# Tuning an antibody Fv against a Lactobacillus DUF3168 protein

The target was a DUF3168 domain-containing protein from Lactobacillus. Its site spanned helical surface near the N-terminus, an acidic loop and a short strand.

Target sequence: MIFADQKVYSALANNEKLTKAMADMQTNSTDEDMIFNFDIPEEYQGNKYAPIIRVNYIGNKYRSSDDDGAYTKPRVCVSLWTKTFSQGTKLLPIILDALKGIGFYRYADSHTKDPDTADQPNKQLYMFQLYVNGIIFEEEE

Starting Fv: VH: EVKLVESGGGLVAPGGSLKLSCAASGFEINYYPMSWVRQTPEKRLEWVAYISKKEGKPYYPDTVKGRFTISRDNAKNTLYLQMSSLKSEDTAIYYCIRKSNAGSYWGQGTTLTVSS VL: DVLMTQTPLSLPVSLGDQASISCRSSQTLLYGSGLNYLEWYLQKPGQSPKLLIYRVNYLASGVPDRFSGSGSGTDFTLKISRVEAEDLGVYYCFQRQGHRGTFGGGTKLEIK

A model of the two together, with the target as the first chain:
């Protein structure tokens, strides 16, 4: 069984346009792509390795159709942290395009300066959140 | 389409040298960690070299350290493994590998035989 | 040095059987906090190894869902719910922590 956040993670982690764009924006060397499911490891928290993406599962709605098909609408949040607002606006279209390719579409978004870093100019991060959902039909026996 | 094509294998006497090449297409090798893995005649798989993305920092296991050198030419999009002081236990199929968080991509391999 | 021990070394099956292959590491597999880079490969005769599963339980592209991975810490398992003829060959587990990586010794899945 594969949860929606695993599908979203895999689509982003396997997207070469996205990972290349992120690598070009990073000033610190690492062999990890800064795309994580669930939590960001403590050693990568902060602005040192930004841009960073985190994928989290929000929830699922089970639905029945009149045509004898059950389906679910899983919801996933994709969070993106960048050192500049411009980096975020360049990466978001790439993320959205990758998710569209697996049938996940944005239904809400937000952006803000990360308040945890607002008074530290060398550590300032912008946080973007994309709320996406898909449709998964369940097989009935 | 991602492609990795190894070449340069052959028959070499003990103590000899050989340079393997891996031509990459469909991606830029500068953006991915790359490695060499060999498969012995006994079917054991062993990591023998790794090169980091961008900075190109090389790493080796003790079994080959000082004898093997991994390098790359970003302009030719080609990864190399220079091998020297070859021993019979270096006989293997050598695979070129692109690594990422979402797994690894393997070439078809090139065969090195070291025999007297 | 992380040692990977696979069991069994040979697993005879009939087509349609469930198969289970175990891989044990000599130390907990973590890359950074909470990351496990444990992979499974299938090598068919005359071919290079092909990735089946990465990060313990993520299916590689094109791999049928009869394959599944599980485990944490030091104990990891690959399962095949219904063995097909195309699944026969040698299975390898592989761990990586940064630039280092080690393979298990292999498990041959073969017909009884």

All structures and binding effects here came from a structure prediction model, not from experiments. H: and L: mark the antibody's heavy and light chains, each numbered sequentially; unprefixed residues belong to the target. Each candidate was made from the current lead, initially the starting Fv, and compared with it.

## 1. H:Tyr31→Arg

This CDR-H1 tyrosine lay against Lys20, Ala23 and Asp24, hydrogen-bonding to the last. Arginine ranked far worse. It kept only Lys20, a like charge, and the H:Glu28 salt bridge to that lysine disappeared. Repulsion probably compounded the lost packing.

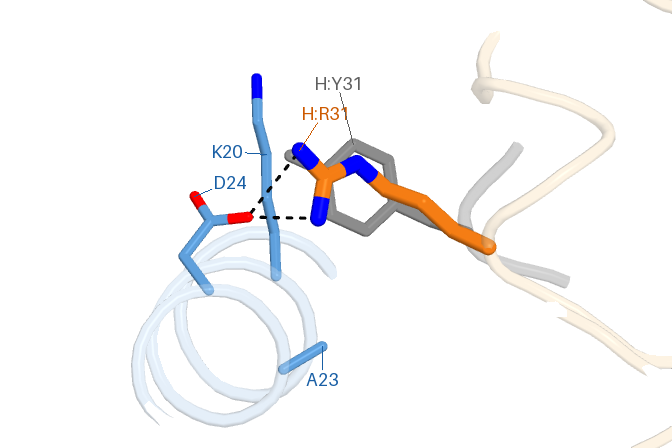
H:Tyr31→Arg beside Lys20, Ala23 and Asp24, with the old side chain gray, the new one orange and target residues blue. In every panel, a dashed line is a polar contact in that particular model; the text counts only contacts that most of the models share.

## 2. L:Arg55→Met

In CDR-L2, arginine packed against Tyr9 and hydrogen-bonded to it. Methionine came out ahead in the prediction and entered the current lead. The packing remained, and L:Asn57 gained a hydrogen bond to Gln6. An uncharged, flexible chain apparently suited the aromatic ring.

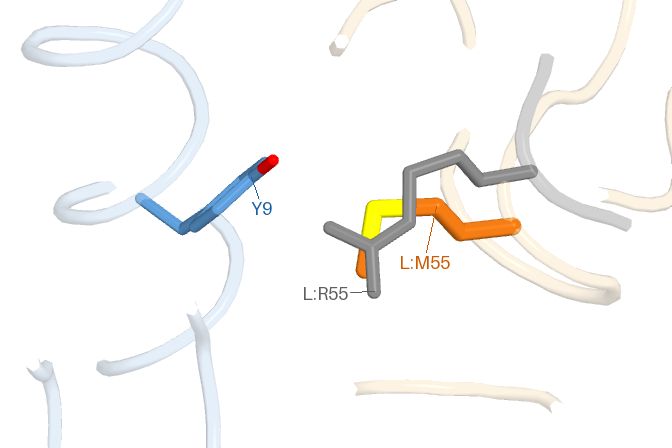
L:Arg55→Met beside Tyr9.

## 3. H:Ser52→Asn, H:Asn101→Met, L:Tyr58→Thr

H:Ser52 grazed Asp31, while H:Asn101 hydrogen-bonded to Tyr9 and the backbone of Asp33 and Ile35. L:Tyr58 covered Gln6 and Tyr9 and bonded to Asn37. The candidate ranked far worse. It could not be placed reliably on the target, so neither its contacts nor the responsible replacement could be identified.

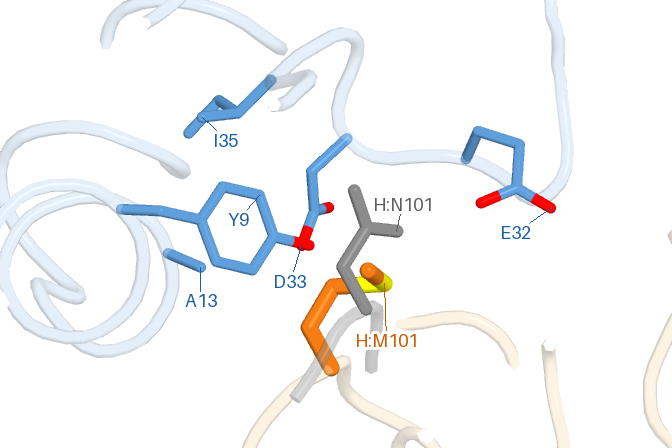
H:Asn101→Met with Tyr9, Asp33 and Ile35.

## 4. L:Gly32→Ala, L:Leu35→Phe

In CDR-L1, the glycine brushed Asn37 and the leucine rested on Pro41. Predicted binding was essentially unchanged, and the current lead stayed. Alanine skimmed Pro41 and Glu43, and phenylalanine just reached Tyr9 and Ile35, suggesting that the added bulk found little to grip.

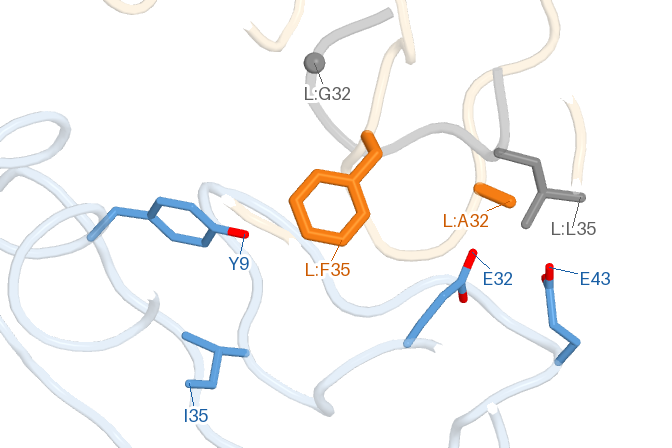
L:Leu35→Phe and L:Gly32→Ala near Tyr9, Ile35 and Glu43, with the old binder overlaid on the new pose.

## 5. H:Asn101→His

This CDR-H3 asparagine linked Tyr9 with the backbone of Asp33 and Ile35. Histidine was predicted to diminish binding. It kept the Tyr9 hydrogen bond and packed against Tyr9, Ala13 and Asp33, but lost the backbone bonds. The ring probably could not reproduce the small amide's geometry.

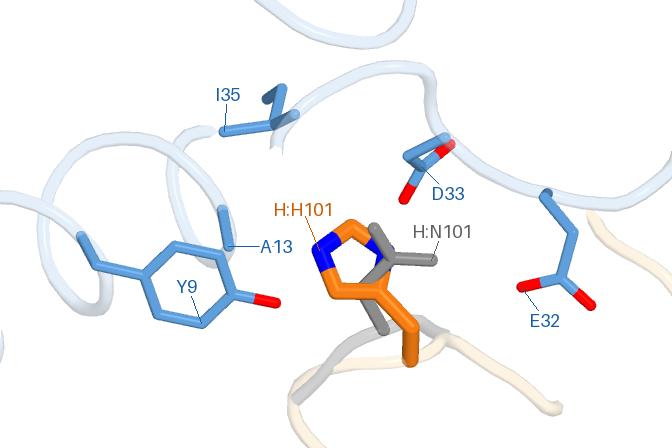
H:Asn101→His among Tyr9, Ala13, Asp33 and Ile35.

## 6. H:Tyr31→Phe, L:Ser33→Asp

The tyrosine hydrogen-bonded to Asp24, while the serine lightly touched Phe36, Asp39 and Pro41. This pair fell far behind in the prediction. Phenylalanine lost the Asp24 bond and Ala23 packing, aspartate settled on Pro41, and the H:Lys53 salt bridge to Asp33 vanished. Either the missing hydroxyl or the extra negative charge near Asp39 could have been responsible.

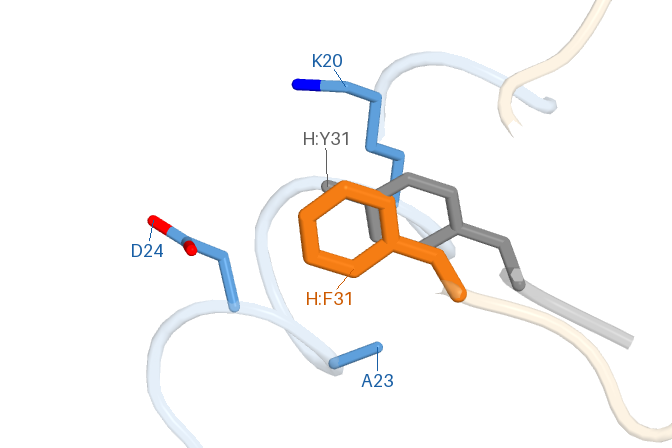
H:Tyr31→Phe beside Lys20, Ala23 and Asp24.

## 7. H:Tyr32→Leu

The original ring leaned on Glu16. With leucine, the design ranked worse. The new side chain only grazed Asp33, and H:Arg98 lost its salt bridge to Glu16, suggesting that the ring helped seat that glutamate.

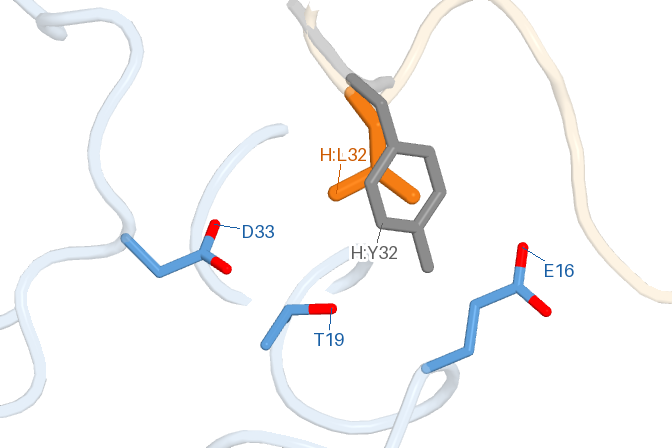
H:Tyr32→Leu with Glu16, Thr19 and Asp33.

## 8. H:Lys53→Arg, L:Leu35→Asn

The CDR-H2 lysine contacted Asp31 and formed a salt bridge with Asp33; the leucine lay on Pro41. Together, the replacements were predicted to boost binding, and both were carried forward.

Arginine retained lysine's contacts and added hydrogen bonds to the backbone of Thr30 and Glu32. Asparagine bonded to Tyr9, Glu32 and the Ile35 backbone while packing against Phe36. Guanidinium and amide groups can bond in several directions, which plausibly suited this polar surface, although neither replacement was tested alone.

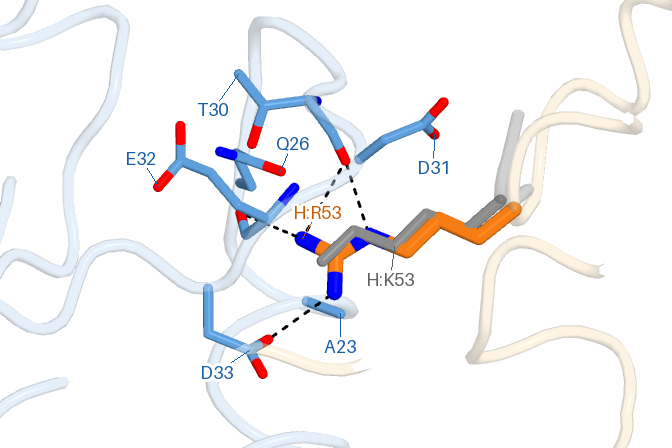
H:Lys53→Arg beside Thr30, Asp31, Glu32 and Asp33.

## 9. H:Tyr31→His, H:Arg98→Leu, H:Asn101→Phe

H:Tyr31 bonded to Asp24, H:Arg98 paired with Glu16, and H:Asn101 held Tyr9 and the Asp33 backbone. Replacing them ranked far worse. No trustworthy arrangement of the complex emerged, perhaps because several polar anchors were altered at once.

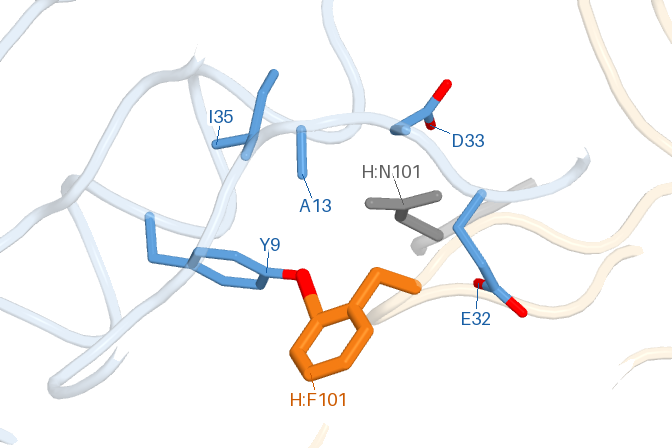
H:Asn101→Phe with Tyr9, Ala13 and Asp33.

## 10. H:Phe27→Val, L:Ser33→Asn, L:Tyr54→Asn

H:Phe27 scarcely reached Glu16, L:Ser33 sat against Asp39, and the framework residue L:Tyr54 hydrogen-bonded to Ser10. The candidate came out behind in the prediction. Valine packed against Glu16 and L:Asn33 against Asp39 and Pro41, but L:Asn54 made no lasting contact. Losing the reach to Ser10 may have outweighed those gains.

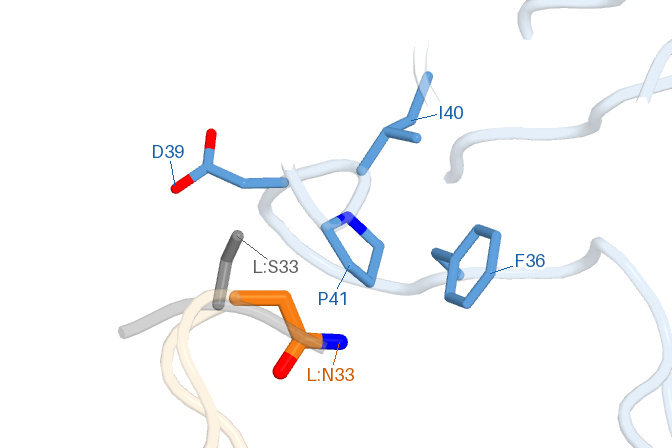
L:Ser33→Asn near Phe36, Asp39 and Pro41.

## 11. H:Glu28→Asp, H:Lys99→Tyr, L:Asn57→Asp

H:Glu28 formed a salt bridge with Lys20, H:Lys99 had no consistent target partner, and L:Asn57 bonded to Gln6. This combination ranked better and became the current lead.

Both aspartates preserved those contacts, and H:Asp28 added a backbone hydrogen bond to Glu16. H:Tyr99 still lacked a steady partner. Elsewhere, H:Asn101 gained packing against Tyr9, while H:Arg98 lost its Glu16 salt bridge. The loops may have fitted more closely, but the contacts did not single out a cause.

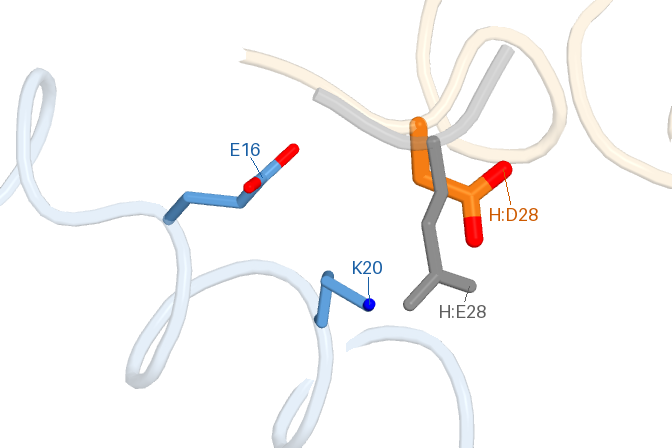
H:Glu28→Asp beside Glu16 and Lys20.

## 12. H:Tyr50→Asn

This tyrosine hydrogen-bonded to Asp31. The prediction put asparagine behind. Apparently too short, it made only glancing contact with Asp31, and H:Asp28 lost its links to Glu16 and Lys20. A new L:His99 bond to Asp31 and the restored H:Arg98 salt bridge did not compensate.

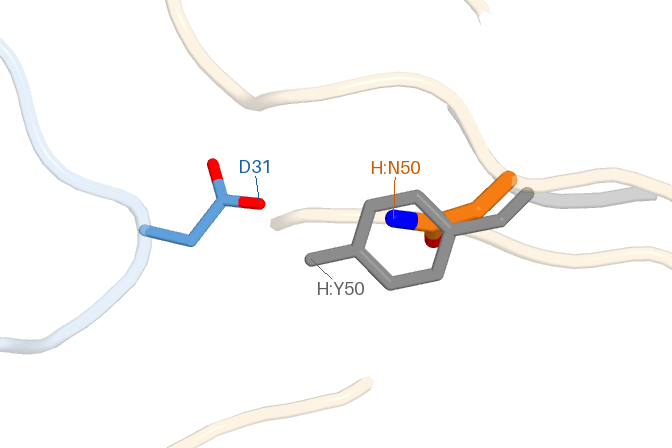
H:Tyr50→Asn beside Asp31.

## 13. H:Tyr32→Asn, H:Lys54→Tyr, L:Asp57→His

H:Tyr32 packed against and bonded to Glu16, H:Lys54 held Asp24 and the Ala23 backbone, and L:Asp57 bonded to Gln6. The replacements were predicted to diminish binding sharply. Histidine kept the Gln6 bond, but asparagine had no stable contact, and H:Tyr54 merely rested on Ala23 and Ser29. Losing polar contacts along the helix was the likely cost.

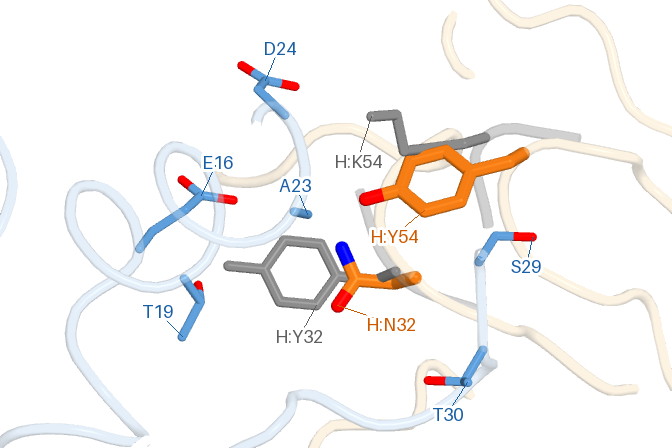
H:Lys54→Tyr and H:Tyr32→Asn with Glu16, Ala23, Asp24 and Ser29.

## 14. H:Asp28→Ser, H:Tyr31→Trp, H:Asn101→Ser

The aspartate engaged Glu16 and Lys20, the tyrosine bonded to Asp24, and the asparagine linked Tyr9 to the Asp33 backbone. This candidate ranked far worse. H:Ser28 lost the salt bridge, tryptophan kept the packing without the hydrogen bond, and H:Ser101 bonded to Asp33 but released Tyr9. Any of these losses could have contributed.

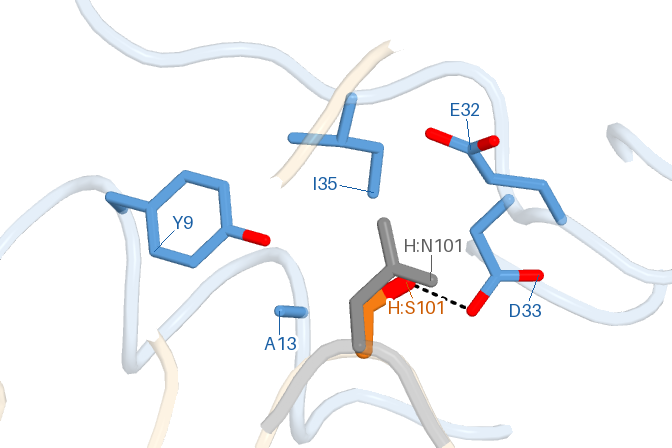
H:Asn101→Ser with Tyr9, Glu32 and Asp33.

## 15. H:Asp28→Arg, L:Tyr54→Asn

The aspartate paired with Lys20, and the tyrosine bonded to Ser10. Their replacements came out far behind in the prediction. Arginine only brushed Glu16, and asparagine again found no steady partner. Reversing the charge near Lys20 probably added to the cost of losing Ser10.

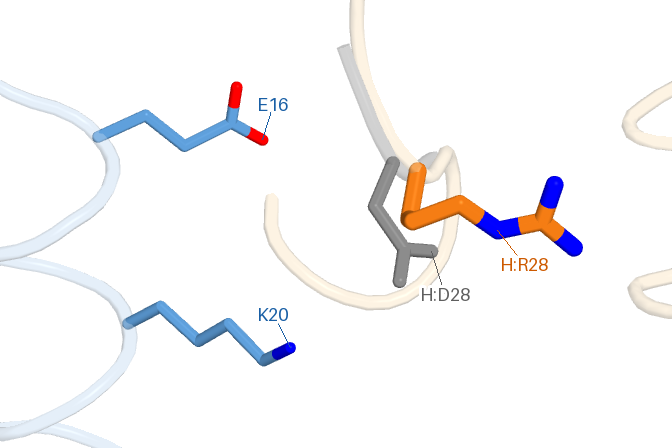
H:Asp28→Arg beside Glu16 and Lys20.

## 16. H:Asn101→Lys

Asparagine packed against Tyr9 and Asp33, bonding to the former and to the latter's backbone. Lysine ranked far worse. It gained a Glu32 salt bridge and bonded to the Asp33 and Ile35 backbone, but lost the Tyr9 hydrogen bond. L:Asn35 also lost its bonds to Tyr9 and Ile35, so the longer chain seemingly disrupted a network shared by both antibody chains.

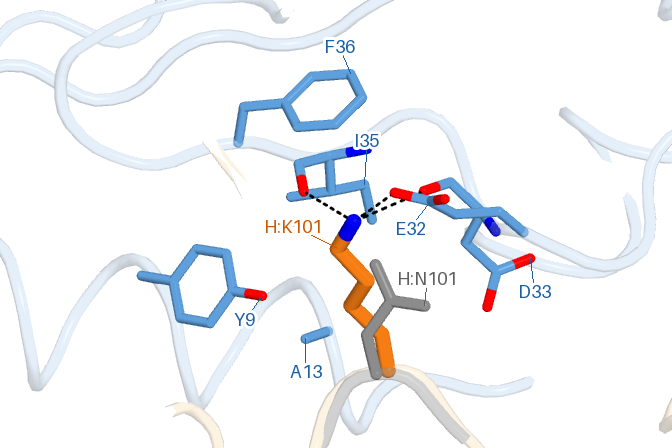
H:Asn101→Lys among Tyr9, Glu32, Asp33 and Ile35.

## The best design and what the target favored

Candidate 11 was best overall and ranked far better than the start, with a confidently predicted interface. It carried H:Glu28→Asp, H:Lys53→Arg, H:Lys99→Tyr, L:Leu35→Asn, L:Arg55→Met and L:Asn57→Asp.

Final Fv: VH: EVKLVESGGGLVAPGGSLKLSCAASGFDINYYPMSWVRQTPEKRLEWVAYISRKEGKPYYPDTVKGRFTISRDNAKNTLYLQMSSLKSEDTAIYYCIRYSNAGSYWGQGTTLTVSS VL: DVLMTQTPLSLPVSLGDQASISCRSSQTLLYGSGNNYLEWYLQKPGQSPKLLIYMVDYLASGVPDRFSGSGSGTDFTLKISRVEAEDLGVYYCFQRQGHRGTFGGGTKLEIK

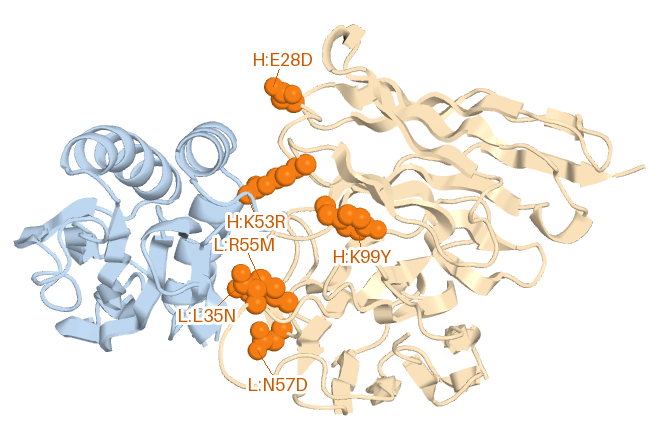
The final complex, with the target pale blue, the binder pale orange and side chains differing from the start as orange spheres.

Along the helix from Glu16 to Asp24, the predictions favored matched charges and tyrosines: H:Asp28 opposite Lys20, H:Lys54 opposite Asp24, and H:Tyr31 and H:Tyr32 for both packing and hydrogen bonds. At the acidic loop, they favored long hydrogen-bond donors, namely H:Tyr50 and H:Arg53. Around Tyr9, they preferred the compact amides H:Asn101 and L:Asn35 alongside nonpolar L:Met55, with L:Tyr54 reaching Ser10. Several of these preferences rested on combined replacements and were therefore less certain.

The predictions disfavored positive charge near Lys20, shortening the contacting tyrosines, and larger side chains in place of H:Asn101, even one that added a salt bridge.